The target is a putative phosphatase from Gynuella sunshinyii.

Target sequence: MTINTVLFDLDGTLVDSSIGFILAMNKTLADYDQCPMDDDSIRELISAGARTIIQRAWAEEISREQIEQIRDDYIREYQQYPERGASVYPGLPEWLNRARQHGIKLGVVTNKPECLAKPIIESLELSQYLDVLICPDHVKTVKPDPEGILLAINQLKSDPAQTLYCGDHSKDIAAAAAAGVRSLACGYGFYPREEDFHDWPADYHADNSEHAVNILTQLCNMSD

Starting minibinder sequence: MSEEEEIAELKKELEEILKDSPGTREIFKKYLQDEYLKELLKKYTREEIIERFKELADNLFDS

Computed backbone of the complex, before any changes:
Amino acid sequence: MTINTVLFDLDGTLVDSSIGFILAMNKTLADYDQCPMDDDSIRELISAGARTIIQRAWAEEISREQIEQIRDDYIREYQQYPERGASVYPGLPEWLNRARQHGIKLGVVTNKPECLAKPIIESLELSQYLDVLICPDHVKTVKPDPEGILLAINQLKSDPAQTLYCGDHSKDIAAAAAAGVRSLACGYGFYPREEDFHDWPADYHADNSEHAVNILTQLCNMSD
Amino acid sequence: MSEEEEIAELKKELEEILKDSPGTREIFKKYLQDEYLKELLKKYTREEIIERFKELADNLFDS
């Protein structure tokens, strides 16, 4: 059945937001006189969380209390500029414009708090394409619970059988399945690298964002 | 316990979780508003709300 509604996770799916995380983390490490971590090392650890990154960066053992203090300083640093260095993944800016021209309904369902998600969406001028934004602020239970996806479908007056959810983590695939919608696993995001995203029970798998664009174009029957 | 007392107790517990984390507290300040908590208490127990909040705070930035 043709897809006419596409919902995205934000970080690691629609938007590469890793630069903001990387810069905030390395600023925080510098404030504590620690060596910076290279960008790719931080990217691989995003899903493991800030506590893991801090522990890996420290030359000496640090107490749990010290880790929490450093994490809070990192959070304070990140929230000043969550949109810093963010970009829409290659191919998606053009695809979003074409999707709107074809009447495809578009939305974001993210576990990112609204106060952090909105600056990213606004700075990238994505608001013009998105018919709905669902953040933890708007639901009682976040992914892998289907509530956010179901809320988006209800607000868009869309049919689950014609809805696709795109995400870069196994919890995204679980949320889609529980919502009764098809899913696209995006292997170019921030999922734990110990996993093989091809093993996730998604309906489709994209190795990169250009591959995702091709799948989306086919599923939405977007003839030029 | 009255609804006002239940909300006050819930806020106290959430503030205790955040007492050493002002950066996290700033992100979640909307979640500490009485009207937001009142709506959550219609659907969830206090214990469920506390556990949800801990999970959100501990996994902040986990996509």
């Amino acid at each position: 059945m043709t897809i006419n509604t596409v919902l995205f996770d934000l970080d690691g799916t629609l938007v590469d937001s890793s630069i903001g995380f990387i810069l905030a983390m390395n600023k925080t490490l510098a404030d504590y006189d620690q060596c910076p971590m290279d960008d790719d090392s931080i990217r691989e650890l995003i899903s493991a969380g800030a506590r893991t990154i801090i522990q890996r960066a420290w030359a000496e053992e640090i107490s749990r209390e010290q880790i929490e203090q450093i994490r809070d300083d990192y959070i304070r640093e990140y929230q000043q500029y969550p949109e810093r260095g963010a970009s829409v993944y290659p191919g998606l800016p053009e695809w979003l414009n074409r999707a709107r021209q074809h009447g495809i309904k578009l939305g974001v369902v993210t576990n990112k708090p609204e106060c952090l998600a909105k600056p990213i969406i606004e700075s990238l001028e994505l608001s013009q394409y998105l018919d709905v934004l669902i953040c933890p602020d708007h639901v009682k239970t976040v992914k892998p619970d289907p509530e956010g996806i179901l809320l988006a479908i209800n607000q868009l007056k869309s049919d689950p059988a014609q809805t696709l959810y795109c995400g870069d983590h196994s919890k995204d695939i679980a949320a889609a399945a529980a919502a009764g919608v098809r899913s696209l696993a995006c292997g170019y995001g921030f999922y734990p690298r110990e996993e093989d995203f091809h093993d996730w029970p998604a309906d489709y798998h994209a190795d990169n964002s250009e591959h995702a664009v091709n799948i989306l174009t086919q599923l939405c029957n977007m003839s030029d | 316990m009255s609804e006002e007392e239940e909300i006050a107790e819930l806020k106290k517990e959430l503030e205790e979780i955040l007492k050493d984390s002002p950066g996290t507290r700033e992100i979640f300040k909307k979640y500490l508003q009485d009207e937001y908590l009142k709506e959550l208490l219609k659907k969830y127990t206090r214990e469920e709300i506390i556990e949800r909040f801990k999970e959100l705070a501990d996994n902040l930035f986990d996509s």

All structures and changes in binding described here come from computation, not experiment.

What happens when the binder takes the change A57P? Computed binding goes down sharply, and the starting design remains the baseline. A57, in the binder's fourth helix, makes a backbone hydrogen bond to target R71, whereas the variant cannot be placed reliably on the target. Proline lacks an amide hydrogen and distorts helices, so it probably disturbs the backbone that R71 meets.

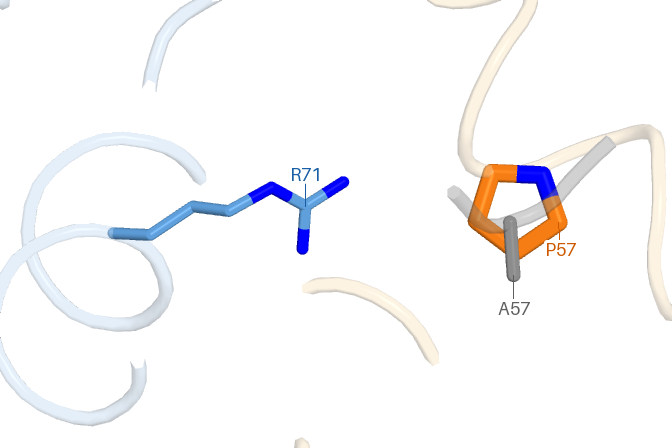
A57P beside target R71, with the old side chain in gray, the new one in orange and the target's residues in blue. Dashes in these pictures mark polar contacts in a single prediction; some don't hold up in repeat predictions, and the text doesn't count them.

What about L60A, in the binder's tail? It is expected to hurt and is dropped. L60 rests against target I75 and P113, and with alanine the binding position becomes uncertain. A methyl group is probably too short to cover this nonpolar patch.

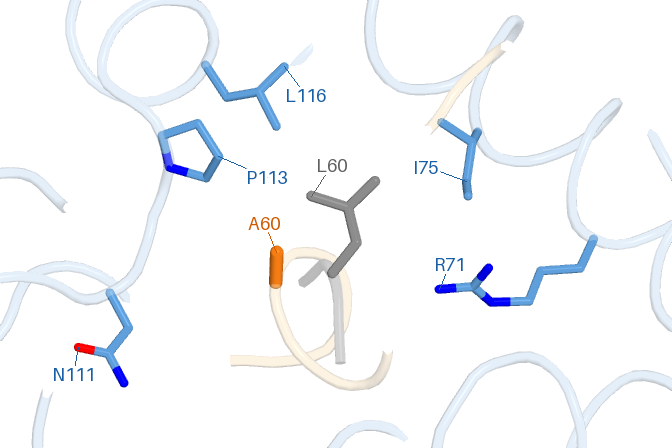
L60A among target R71, I75, N111, P113 and L116.

How does L56Q, in the fourth helix, fare? It is superior by the score and becomes the baseline. The leucine touched target V142, while the glutamine lies against target P136 and hydrogen-bonds to its backbone. An exposed backbone group may be better served by an amide than by a hydrocarbon.

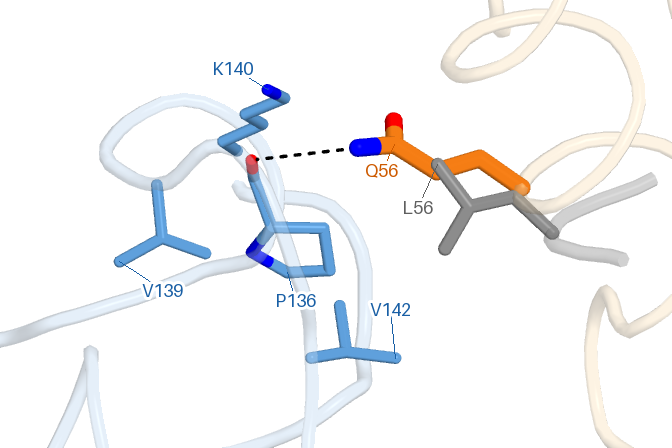
L56Q with target P136, V139, K140 and V142.

What does S21K do in the loop before the binder's second helix? Computed binding goes up, and the change stays. Serine only grazed target D72, but lysine reaches far enough to lie against it. A positive charge near that acid plausibly helps, although no salt bridge appears.

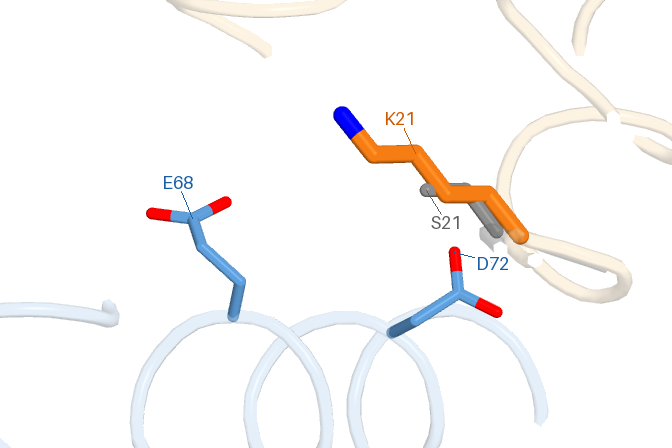
S21K near target E68 and D72.

And T24L together with R52M? The design is more likely to bind, by the model, so both join the baseline. In the second helix, L24 gives up threonine's side-chain hydrogen bond to target D72, keeps the backbone one and gains contact with target I75. In the fourth, M52 still lies against target K140 but loses arginine's hydrogen bonds to the backbone of target P136, D137 and V139. Extra nonpolar contact, or one less positive charge beside K140, could explain the gain, but neither change is tested alone.

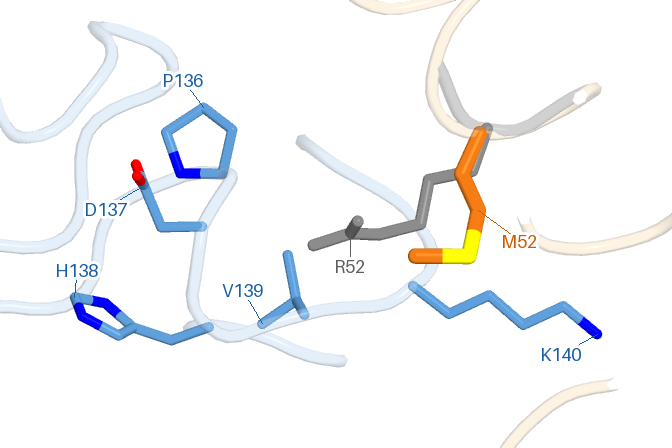
R52M with target P136, D137, H138, V139 and K140.

What comes of pairing Y36A with F61Y? The pair is expected to hurt badly and is discarded. Y36, in the binder's third helix, hydrogen-bonds to the backbone of target D137, and F61, in its tail, nestles among target F21, Y74, I75, Y78 and L116. The variant has no dependable placement. Alanine cannot make that side-chain bond, and tyrosine would bring a hydroxyl into a largely nonpolar pocket, but this step cannot separate the two effects.

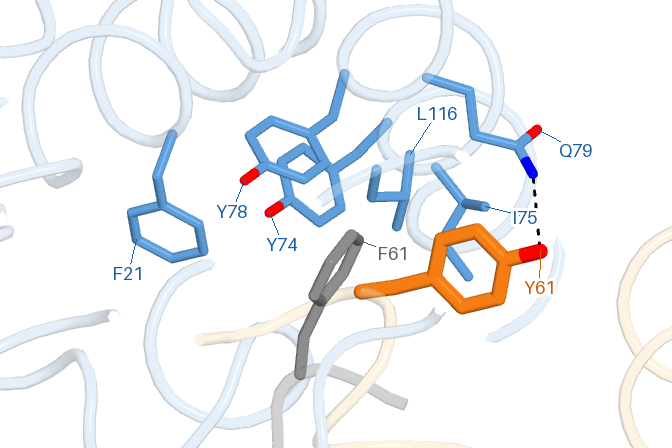
F61Y among target F21, Y74, I75, Y78, Q79 and L116.

Where does E48D, in the fourth helix, leave us? Computed binding hardly moves, and the baseline keeps E48. Both acids touch target K140 and form a salt bridge with it, which suggests that the exact reach of the charge matters little.

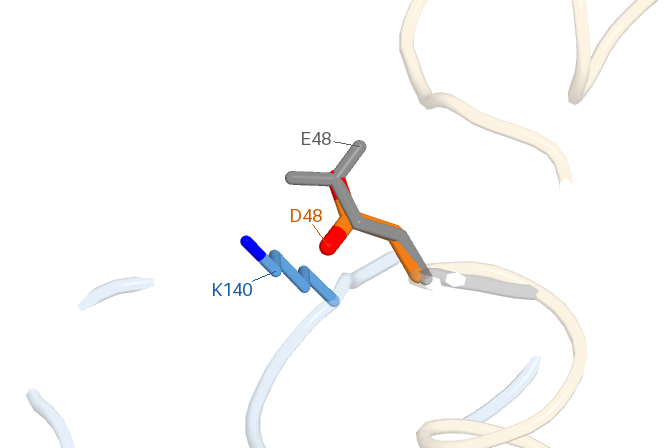
E48D beside target K140.

What is the effect of K30F in the second helix? It is about level by the score and is not adopted. Salt bridges to target E114 and D137 give way to a ring lying against target P136 and D137. Binder F28, Y36 and L40 gain contacts, while binder E48 loses its salt bridge and Q56 its hydrogen bond. The gains and losses seem to cancel.

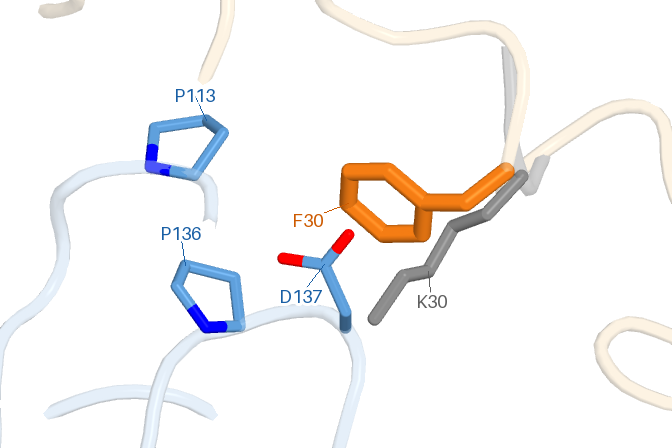
K30F with target P113, P136 and D137, the old binder laid onto the new pose.

Suppose we combine Y36A with Q56L? The result is far inferior by the score, and neither is kept. The side chains that hydrogen-bond to the backbone of target D137 and P136 are both gone, and no clear pose emerges. Restoring leucine undoes an earlier gain, yet Y36A is common to two large drops, which casts suspicion on it too.

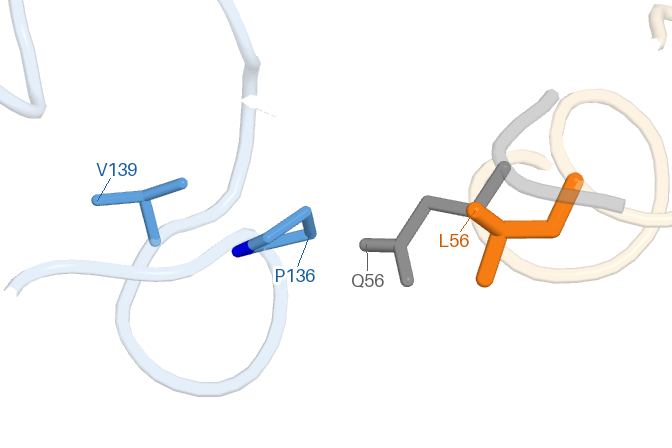
Q56L near target P136 and V139, the variant laid onto the earlier design's pose.

How does the binder respond to F61M? The change is expected to make little difference, so F61 stays. Methionine touches the same target residues, F21, Y74, I75, Y78 and L116. Apparently a large, flexible nonpolar side chain can fill this pocket about as well as a ring.

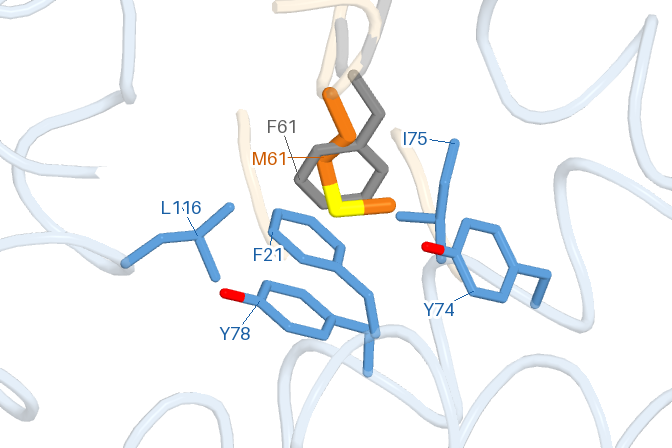
F61M among target F21, Y74, I75, Y78 and L116.

What about G23V, near the start of the second helix? The design is much less likely to bind, by the model, and we keep glycine. Valine meets target I75 and R76, but the backbone hydrogen bonds from binder positions 23 and 24 to target D72 vanish, as do the K21 contact with D72 and the L24 contact with I75. New contacts elsewhere do not compensate. Glycine probably lets this helix sit close to the target.

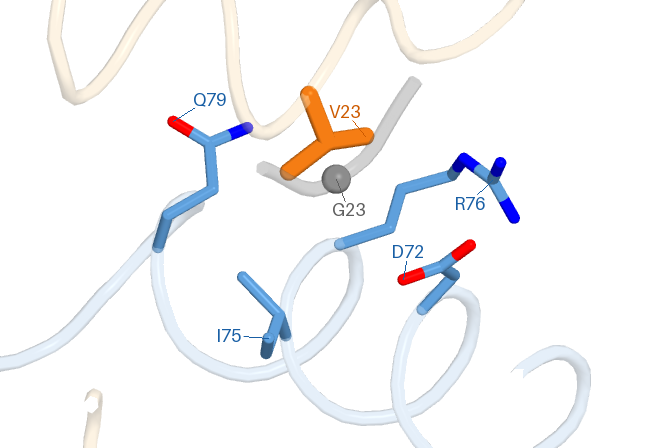
G23V with target D72, I75, R76 and Q79.

What does S63K do at the binder's C-terminus? Computed binding stays about the same, and the baseline stands. Serine's hydrogen bonds to the backbone of target S47 are exchanged for one from the binder's backbone to target K171. The chain end seems able to settle in either place.

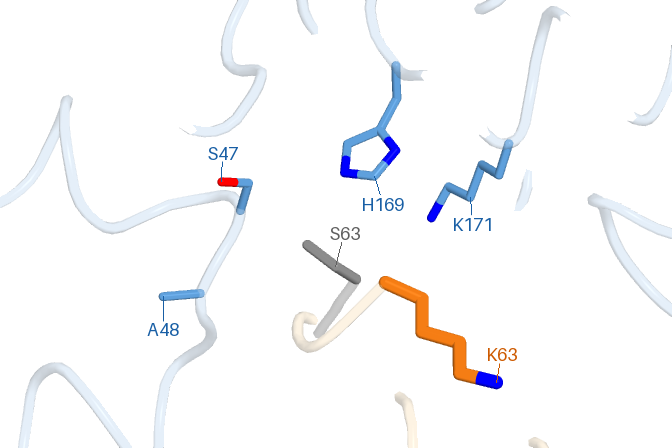
S63K with target S47, A48, H169 and K171.

How do E26S and E48L fare together? Computed binding falls steeply, and both are set aside. Binder E26, in the second helix, lay against target Q79, and binder E48 paired with target K140; the variant has no trustworthy pose. Leucine cannot form that salt bridge, though the shorter side chain at 26 may also contribute.

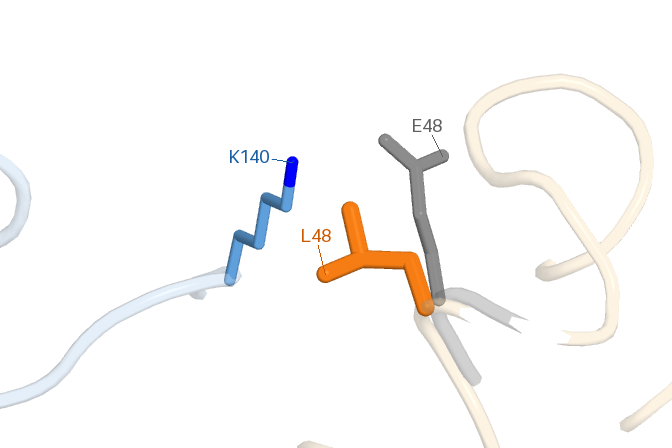
E48L beside target K140, the variant laid onto the earlier design's pose.

And if E48L comes with Y36V? This pair is expected to hurt greatly and is not kept. Valine cannot replace tyrosine's hydrogen bond to target D137, leucine offers no charge to target K140, and the placement is again uncertain. Either loss could be responsible.

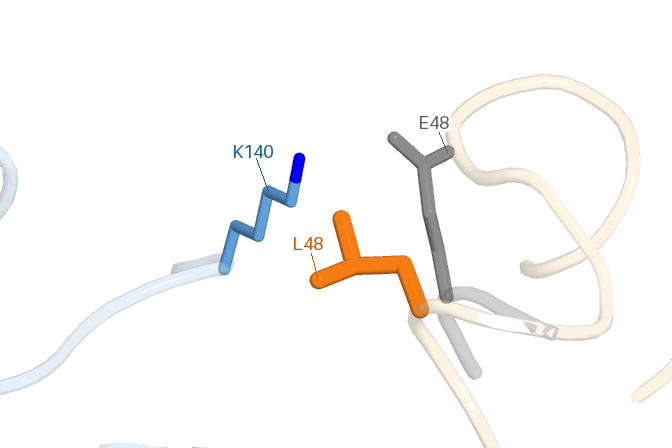
E48L, here combined with Y36V, beside target K140, the variant laid onto the earlier design's pose.

What happens with I27V and S63Q? Together they are expected to help, and they enter the baseline. In the second helix, the smaller V27 lets go of target I75 but still touches target Q79, P113, C115 and L116. Binder Q63 leaves target S47 and hydrogen-bonds to target K171 through its side chain. An easier fit at 27 or the new bond may be the reason, but the contacts do not settle which.

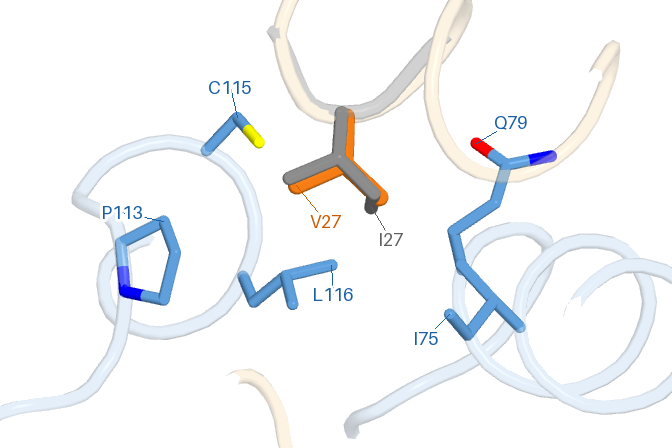
I27V among target I75, Q79, P113, C115 and L116.

What does Y36E do on its own? It is far inferior by the score, so tyrosine stays. The hydrogen bond to the backbone of target D137 is lost, and glutamate finds no lasting partner. Binder Y31 picks up contact with D137, without rescuing the design. Charge repulsion may play a part, but since every variant lacking Y36 drops sharply, the simpler inference is that tyrosine's reach and hydroxyl matter.

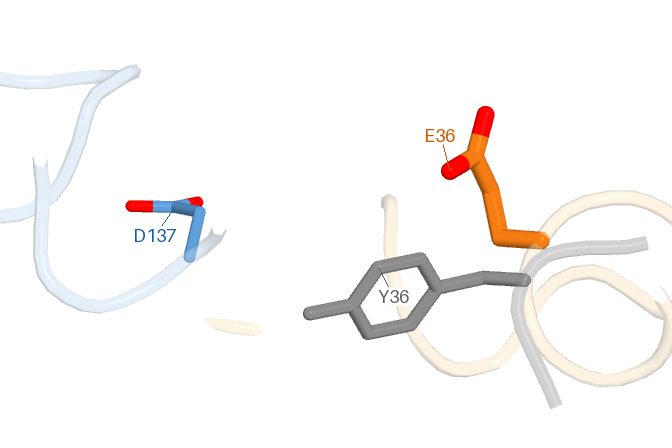
Y36E near target D137.

Where do P22R and G23W take the second helix? Computed binding goes down a long way, and the baseline is unchanged. Binder P22 touched target R76, whereas R22 makes a backbone hydrogen bond to target D72. W23 retains its own backbone bond to D72 and lies against target D72, I75 and R76. Meanwhile binder V27 loses target L116, and binder D58 loses its salt bridge to target R51. Bulk at 23 may shift the binder, consistent with G23V, but P22R could share the blame.

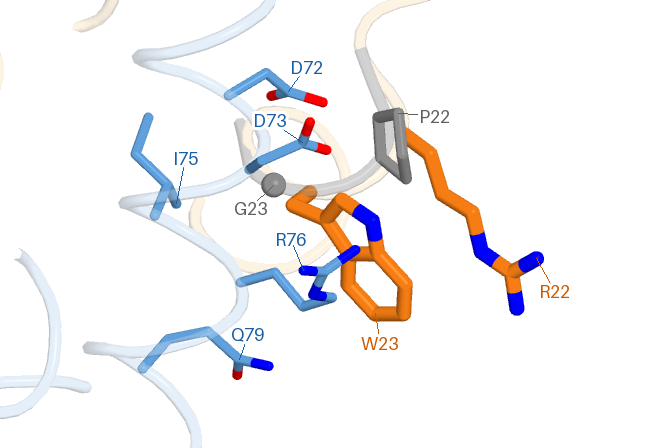
P22R and G23W with target D72, D73, I75, R76 and Q79.

What about K21E with E48Q? By the model, this design is far less likely to bind, and neither change is adopted. Binder K21 lay against target D72, binder E48 formed a salt bridge with target K140, and the variant finds no convincing pose. Putting an acid beside D72 and removing the acid beside K140 could each cost electrostatic attraction.

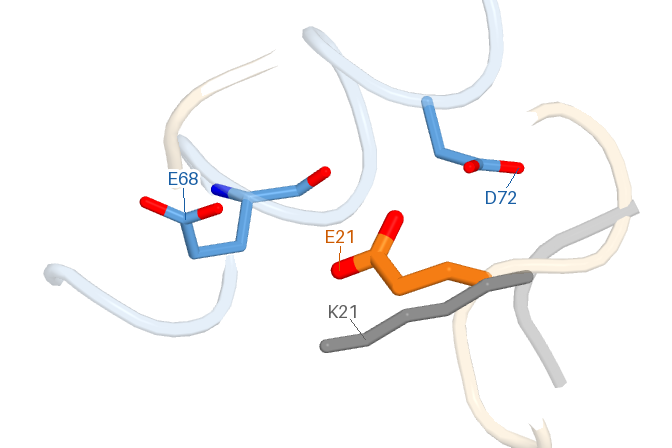
K21E near target E68 and D72, the variant laid onto the earlier design's pose.

The best design overall carries S21K, T24L, I27V, R52M, L56Q and S63Q. It is far superior to the start by the score, and its interface is predicted with confidence.

Final sequence: MSEEEEIAELKKELEEILKDKPGLREVFKKYLQDEYLKELLKKYTREEIIEMFKEQADNLFDQ

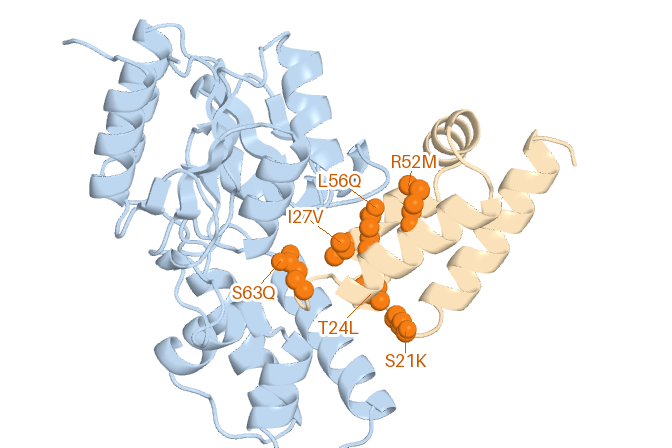
The whole final complex, with the target in pale blue, the binder in pale orange and side chains that differ from the start as orange spheres.

So what does this target want from a binder? The predictions favor nonpolar cover for the surface around target I75, P113 and L116: leucine at binder position 60, phenylalanine or methionine at 61, and, with less certainty, leucine at 24 and valine at 27. Near target D72 they favor lysine at 21 and glycine at 23, with the backbone close enough to hydrogen-bond. Along target P136 to K140 they favor tyrosine at 36, glutamine at 56 and probably an acid at 48. The binder's A57, D58 and D62 supply polar contacts to target R51 or R71, while positions 30 and 63 tolerate some variety.

The predictions argue against proline at 57, alanine at 60, added bulk at 23 and the loss of Y36. Removing the charge at 48 or reversing it at 21 also looks risky, though those changes are only seen in pairs.